Student: The target is a LacI family DNA-binding transcriptional regulator from Microbacterium, possibly just one domain: MMEGTSHERATLADVALFAGVSRSTASRVLTGSPNVSATACDAVQKAVEALGYVPDIAARSLAMRRDPGRSKTP

The starting binder is an antibody Fv: VH: EVQLQQSGPELVKPGASVKVSCKASGYTSTRSNMYWVKQNHGESLEWIAYIHTLFDIPFYNQKFQGKATVTLDKSSSTAFMHLNSLTSEDSAVYYCARRESKYFFWGQGTLVTVSA VL: QAVVTQESALTTSPGETVTLTCRSSTGAVLEENSVNWVQEKPDHLFSGLIGVTNKRFPGVPARFSGSLTGDKAVLTITGAQTEDEAIYFCALSYNLQLVFGGGTKLTVL

The two are predicted to dock like this:
Amino acid sequence: MMEGTSHERATLADVALFAGVSRSTASRVLTGSPNVSATACDAVQKAVEALGYVPDIAARSLAMRRDPGRSKTP
Amino acid sequence: EVQLQQSGPELVKPGASVKVSCKASGYTSTRSNMYWVKQNHGESLEWIAYIHTLFDIPFYNQKFQGKATVTLDKSSSTAFMHLNSLTSEDSAVYYCARRESKYFFWGQGTLVTVSA
Amino acid sequence: QAVVTQESALTTSPGETVTLTCRSSTGAVLEENSVNWVQEKPDHLFSGLIGVTNKRFPGVPARFSGSLTGDKAVLTITGAQTEDEAIYFCALSYNLQLVFGGGTKLTVL
């Protein structure tokens, strides 16, 4: 049986597709661009929650931590 | 090219249930949304739900909450839509449509007729 | 609840350029609405034409083009052919909702 949900993670492309927006629109929402509508922001956020999307924020997390025991955003 | 093959027409009585199938082939990605669409009398189209074909996660039009249930059998690349408690208002042609990135690929439609 | 409006019917002639429009009750149609155009031919034969506002599906003739103009989405057929006689639907994505227009019946005489 395919174990997609156990070994696969949602990507930005999955978020965009599920939200019904372009990949570039999803990217602009997730990076905090001011050039997107509130409706697009809400749609992308709902897709993020539905798919369990975790953006790669390792760079931002590493800026707050330098040692083992780092915290992670879900 | 993506091809969607739907199950044949259904003639059912009020109060019954029906399950429409949609088998996908020729797709290049398992990361897709499979949509279900109702074509009402007089040609209007109304989306019912979609389901992500890898993650098996559905999203419903609120109008169809409790009426429709969408599911997926990944091993056979087949999506299903179950309609319960049928009335004459549910008589329509139902389509599956697979969205891959930019485009919708459409099934041939399944006529459901609810007749007393 | 968003309502998507299209012309109910248009008539054109072979070789003419015709423009079909798609409007939203919520305001201007934007790129984020990922407008799709779909052609319906007899009997209930649906074919995708345009996705994401202006991306032509492979194999769709170049005479079909999509754009955003003013507050609306537009499908333009440059040099209409008799085989273009069909019903054309637009669909917009809104907050995970997929909203179809009522369809435009194009007659080519």

How does it sit?

Tutor: Mostly against target residues 8 to 20. CDR-H1 and CDR-H2 meet acidic E8 and D14 and hydrophobic L17 and F18, while the light chain reaches G20 and residues 37 to 46. H: and L: mark the heavy and light chains, each numbered sequentially; target residues have no prefix. All structures and binding effects here are computed, not measured.

Student: H:Y50 contacts F18 and hydrogen-bonds to its backbone, and H:L54 touches E8. Does H:Y50->R/H:L54->P leave binding unchanged?

Tutor: No, predicted binding goes down, and no reliable pose emerges. Losing the aromatic ring or constraining the loop with proline could be responsible.

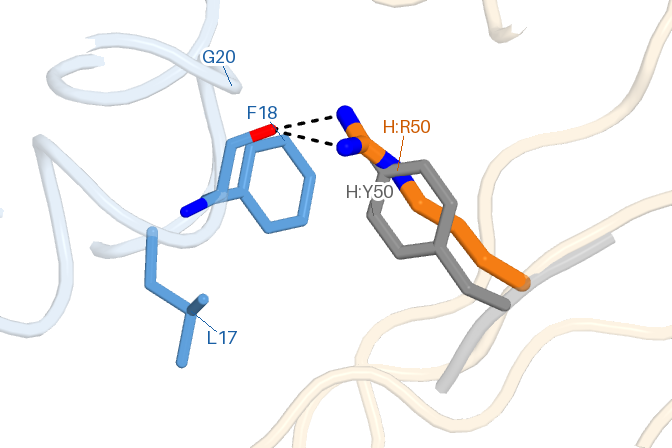
H:Y50->R beside target L17, F18 and G20, with the old side chain gray, the new one orange and target residues blue. Dashes in these pictures mark polar contacts in a single prediction; the text counts only contacts that most of the models share.

Student: L:E32 hydrogen-bonds to S37 and touches A40. Does H:L54->M/L:E32->F loosen the hold?

Tutor: Yes, the predicted hold is reduced, and the placement is uncertain. Phenylalanine cannot make that hydrogen bond, though either replacement may matter.

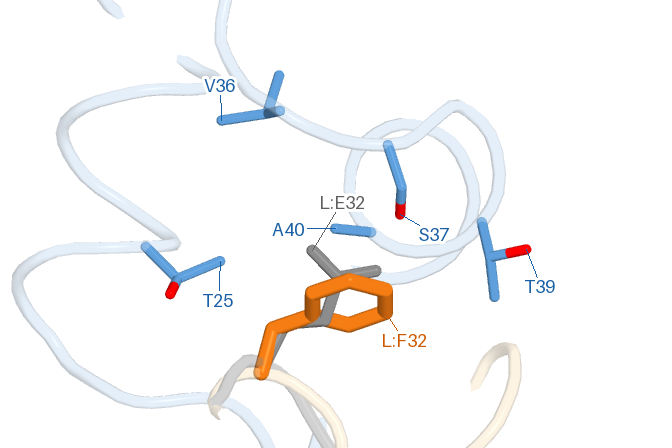
L:E32->F near target T25, S37 and A40.

Student: H:R31 forms salt bridges with E8 and D14 and bonds to the R9 backbone. Would H:R31->N help or hurt?

Tutor: Hurt, badly, in the prediction. No convincing pose remains, probably because short, neutral asparagine cannot replace arginine's reach and charge.

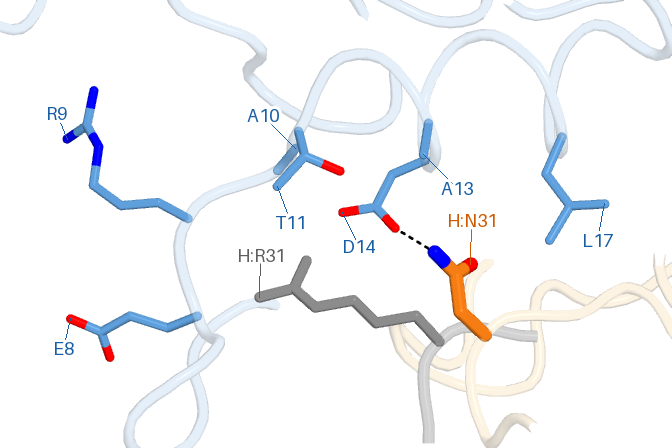
H:R31->N near target E8, R9 and D14.

Student: H:F55 lies against E8, R9, A10 and D14. Is H:F55->Y likely to make the binder stickier?

Tutor: No, it is predicted to be far less sticky, with no dependable pose. There may be no room for the added hydroxyl.

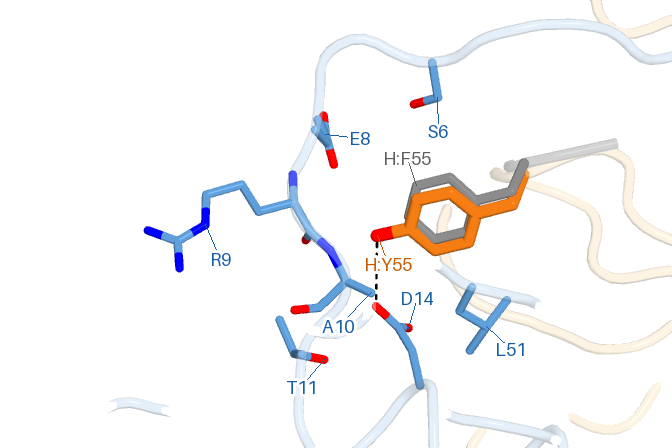
H:F55->Y near target E8, R9, A10 and D14.

Student: H:N33 touches L17 and bonds to its backbone, and H:L54 still meets E8. If I keep only improvements, does H:N33->L/H:L54->K qualify?

Tutor: It qualifies; predicted binding goes up, making this the incumbent, the best design so far. H:L33 covers L17 and F18, and H:K54 takes over the E8 salt bridge from H:R31, while H:H52 loses its bond to D14. Both replacements plausibly suit their surroundings, but their effects cannot be separated.

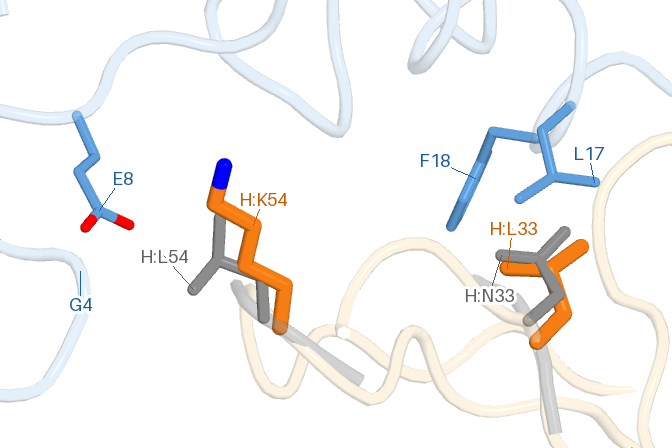
H:N33->L/H:L54->K near target E8, L17 and F18.

Student: H:S101 only grazes L17. Which binds more tightly, the H:S101->D variant or the incumbent?

Tutor: Neither; they look equivalent in the prediction, so the incumbent stays. Aspartate also just brushes L17, suggesting a peripheral position.

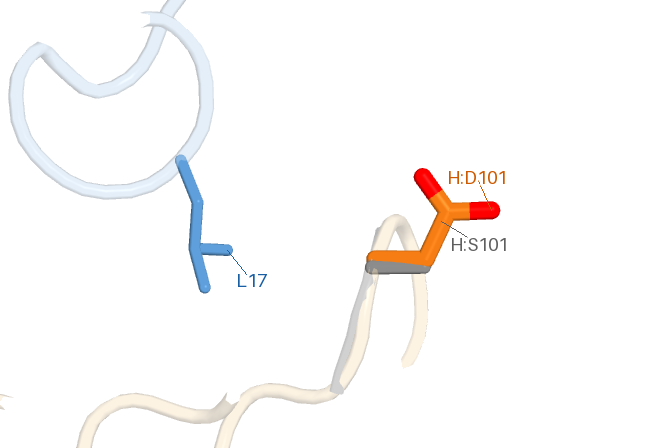
H:S101->D beside target L17.

Student: H:S32 hardly reaches L17, and L:S34 began with a hydrogen bond to the G20 backbone. Does H:S32->E/L:S34->R leave binding unchanged?

Tutor: No, computed binding drops sharply, and the pose is unresolved. Either large, charged side chain might crowd a space that serine fits.

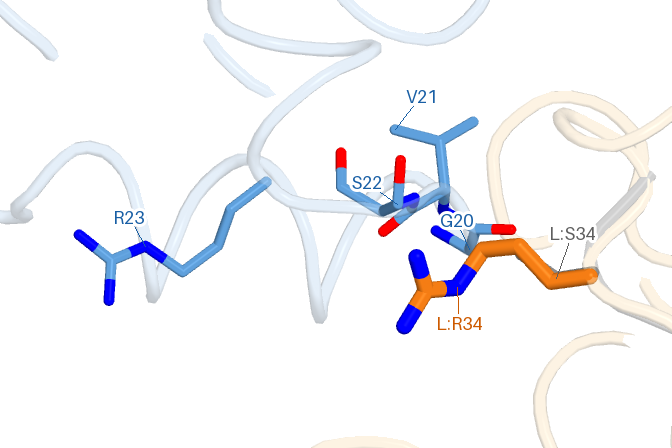
L:S34->R, laid onto the earlier design's pose, near target G20, V21, S22 and R23.

Student: H:I57 rests on F18, A50 and L51. Does H:I57->L weaken the hold?

Tutor: Yes, the modelled hold is reduced. Leucine touches the same residues, but H:F59 loses F18. Its different branching may disturb the neighboring packing.

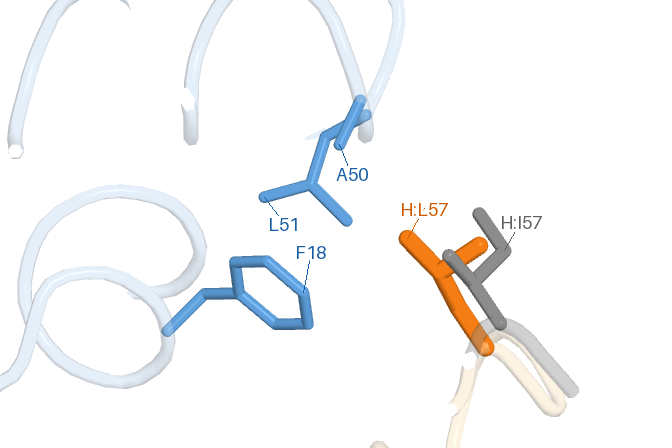
H:I57->L against target F18, A50 and L51.

Student: H:L33 covers L17 and F18, and H:F55 meets R9, A10 and D14. Would H:L33->M/H:F55->M help or hurt?

Tutor: Hurt, by prediction. H:M33 keeps the same partners, while H:M55 retains A10 and reaches L51 but leaves R9 and D14. The flat ring may fit better, although this pair cannot prove it.

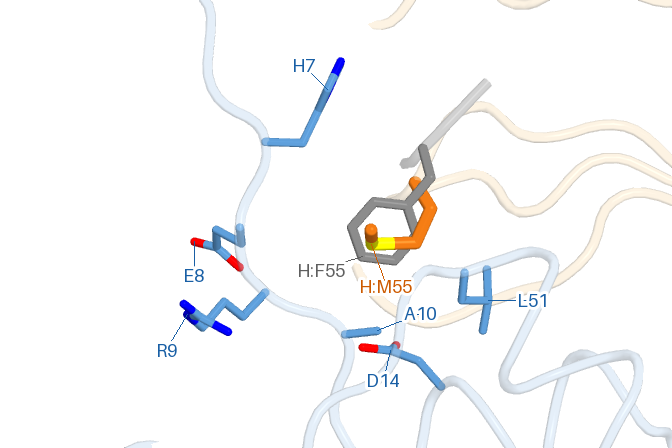
H:F55->M near target R9, A10, D14 and L51.

Student: L:V29 has no lasting target contact, and L:L96 touches F18, A43 and K46. Is L:V29->I/L:L96->N likely to be stickier?

Tutor: Yes, it is predicted to be stickier and becomes the incumbent. The pose shifts: L:N96 hydrogen-bonds to the L17 and F18 backbone and touches G20, while H:K54 gains a salt bridge with D14. The amide probably satisfies exposed backbone at the helix end. L:I29 still lacks steady contact, but could contribute indirectly.

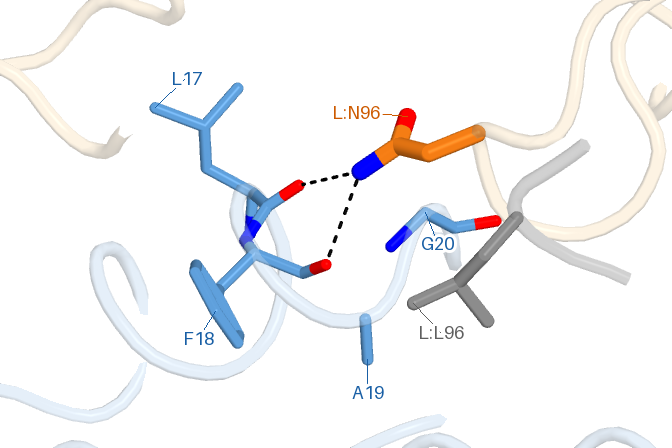
L:L96->N near target L17, F18, A19 and G20, with the old binder laid onto the new pose.

Student: H:I57 still sits on F18, A50 and L51. Does H:I57->V qualify as an improvement?

Tutor: It does; predicted binding rises, and we carry it forward. Valine keeps the same partners, so contacts alone don't explain the gain. Given the leucine result, a compact side chain branched near the backbone may fit best.

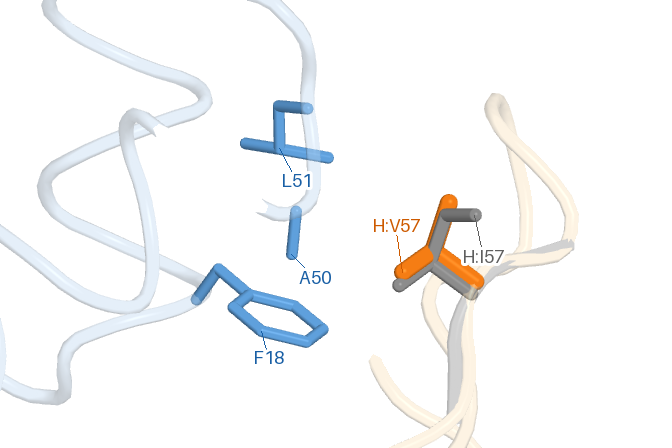
H:I57->V against target F18, A50 and L51.

Student: H:K102 makes no steady contact, and L:N96 holds the L17 and F18 backbone. Which binds more tightly, H:K102->P/L:N96->F or the incumbent?

Tutor: The incumbent is expected to. L:F96 contacts F18, A19, A43 and K46, with a backbone bond to A19, but the amide's bonds vanish, as does the salt bridge between H:K54 and D14. Extra packing may not repay those losses, though H:P102, still off the target, could also alter its loop.

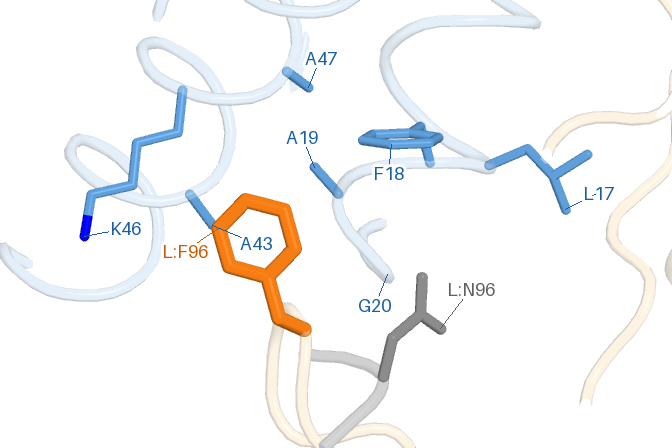
L:N96->F near target F18, A19, A43 and K46.

Student: H:R31 now pairs with D14, bonds to T11 and touches A13 and L17. H:V57 meets F18, A50 and L51. Does H:R31->H/H:V57->M leave binding unchanged?

Tutor: No, predicted binding falls a long way. H:H31 offers D14 a hydrogen bond instead of a salt bridge, H:M57 retains only F18, and H:Y50 loses F18. Both replacements are suspect, given the earlier results at these positions.

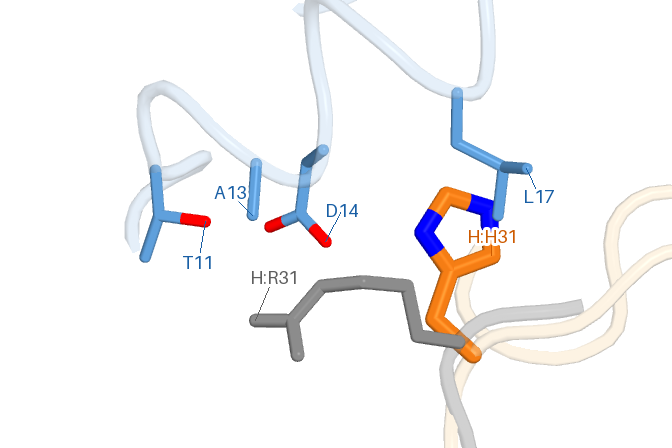
H:R31->H near target T11, A13, D14 and L17.

Student: H:Y50 holds F18 and its backbone, while H:K54 touches E8 and pairs with D14. Does H:Y50->H/H:K54->Q loosen the hold?

Tutor: Yes, the computed hold weakens. In a shifted pose, H:H50 touches F18 without the hydrogen bond, and neutral H:Q54 merely skims E8. Either lost polar interaction could explain it.

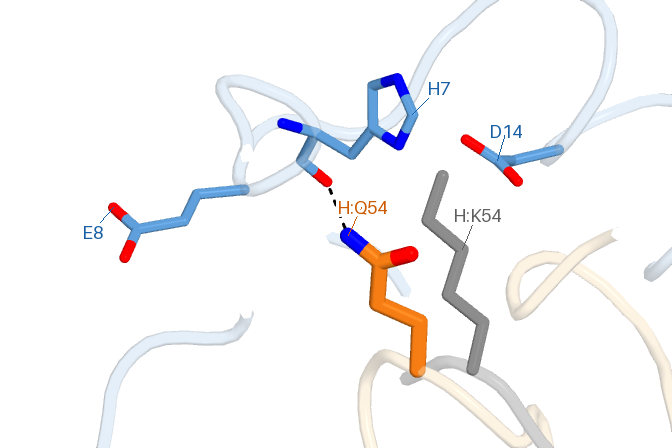
H:K54->Q near target H7, E8 and D14.

Student: H:H52 leans on F18. Would H:H52->Y help or hurt?

Tutor: Help, according to the prediction, so it is kept. Tyrosine hydrogen-bonds to D14 and lies against D14, L17 and F18. Its longer ring and hydroxyl seem to span the hydrophobic and acidic patches.

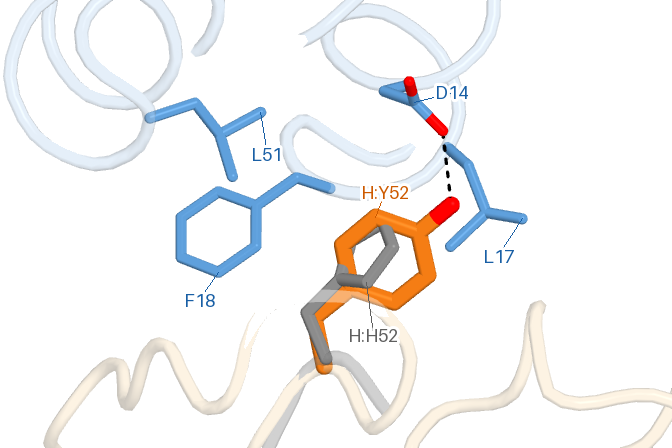
H:H52->Y near target D14, L17, F18 and L51.

Student: Which design is best overall?

Tutor: That last variant, with a confidently modelled interface and far better predicted binding than the start. It carries H:N33->L/H:H52->Y/H:L54->K/H:I57->V/L:V29->I/L:L96->N.

Its sequence is: VH: EVQLQQSGPELVKPGASVKVSCKASGYTSTRSLMYWVKQNHGESLEWIAYIYTKFDVPFYNQKFQGKATVTLDKSSSTAFMHLNSLTSEDSAVYYCARRESKYFFWGQGTLVTVSA VL: QAVVTQESALTTSPGETVTLTCRSSTGAILEENSVNWVQEKPDHLFSGLIGVTNKRFPGVPARFSGSLTGDKAVLTITGAQTEDEAIYFCALSYNNQLVFGGGTKLTVL

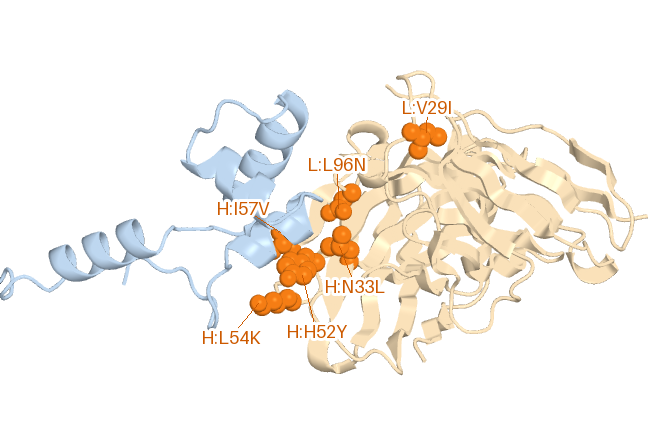
The final complex, with the target pale blue, the binder pale orange and side chains that differ from the start as orange spheres.

Student: What does this target want from a binder?

Tutor: Around E8 and D14, the predictions favor long, positive side chains, H:R31 and H:K54, alongside the plain ring of H:F55 and the hydroxyl of H:Y52. Over L17, F18, A50 and L51, they favor fitted hydrophobic packing from H:L33, H:Y50, H:Y52, compact H:V57 and H:F59. The backbone from L17 to G20 suits hydrogen-bonding partners: H:Y50, L:N95 and L:N96.

The clearest replacements to avoid are asparagine at H:31, tyrosine at H:55 and leucine at H:57. With less certainty, because they come in pairs, the predictions also disfavor large charged residues at H:32 and L:34, and giving up the charge at H:54 or the side-chain hydrogen bonds at H:50 and L:96.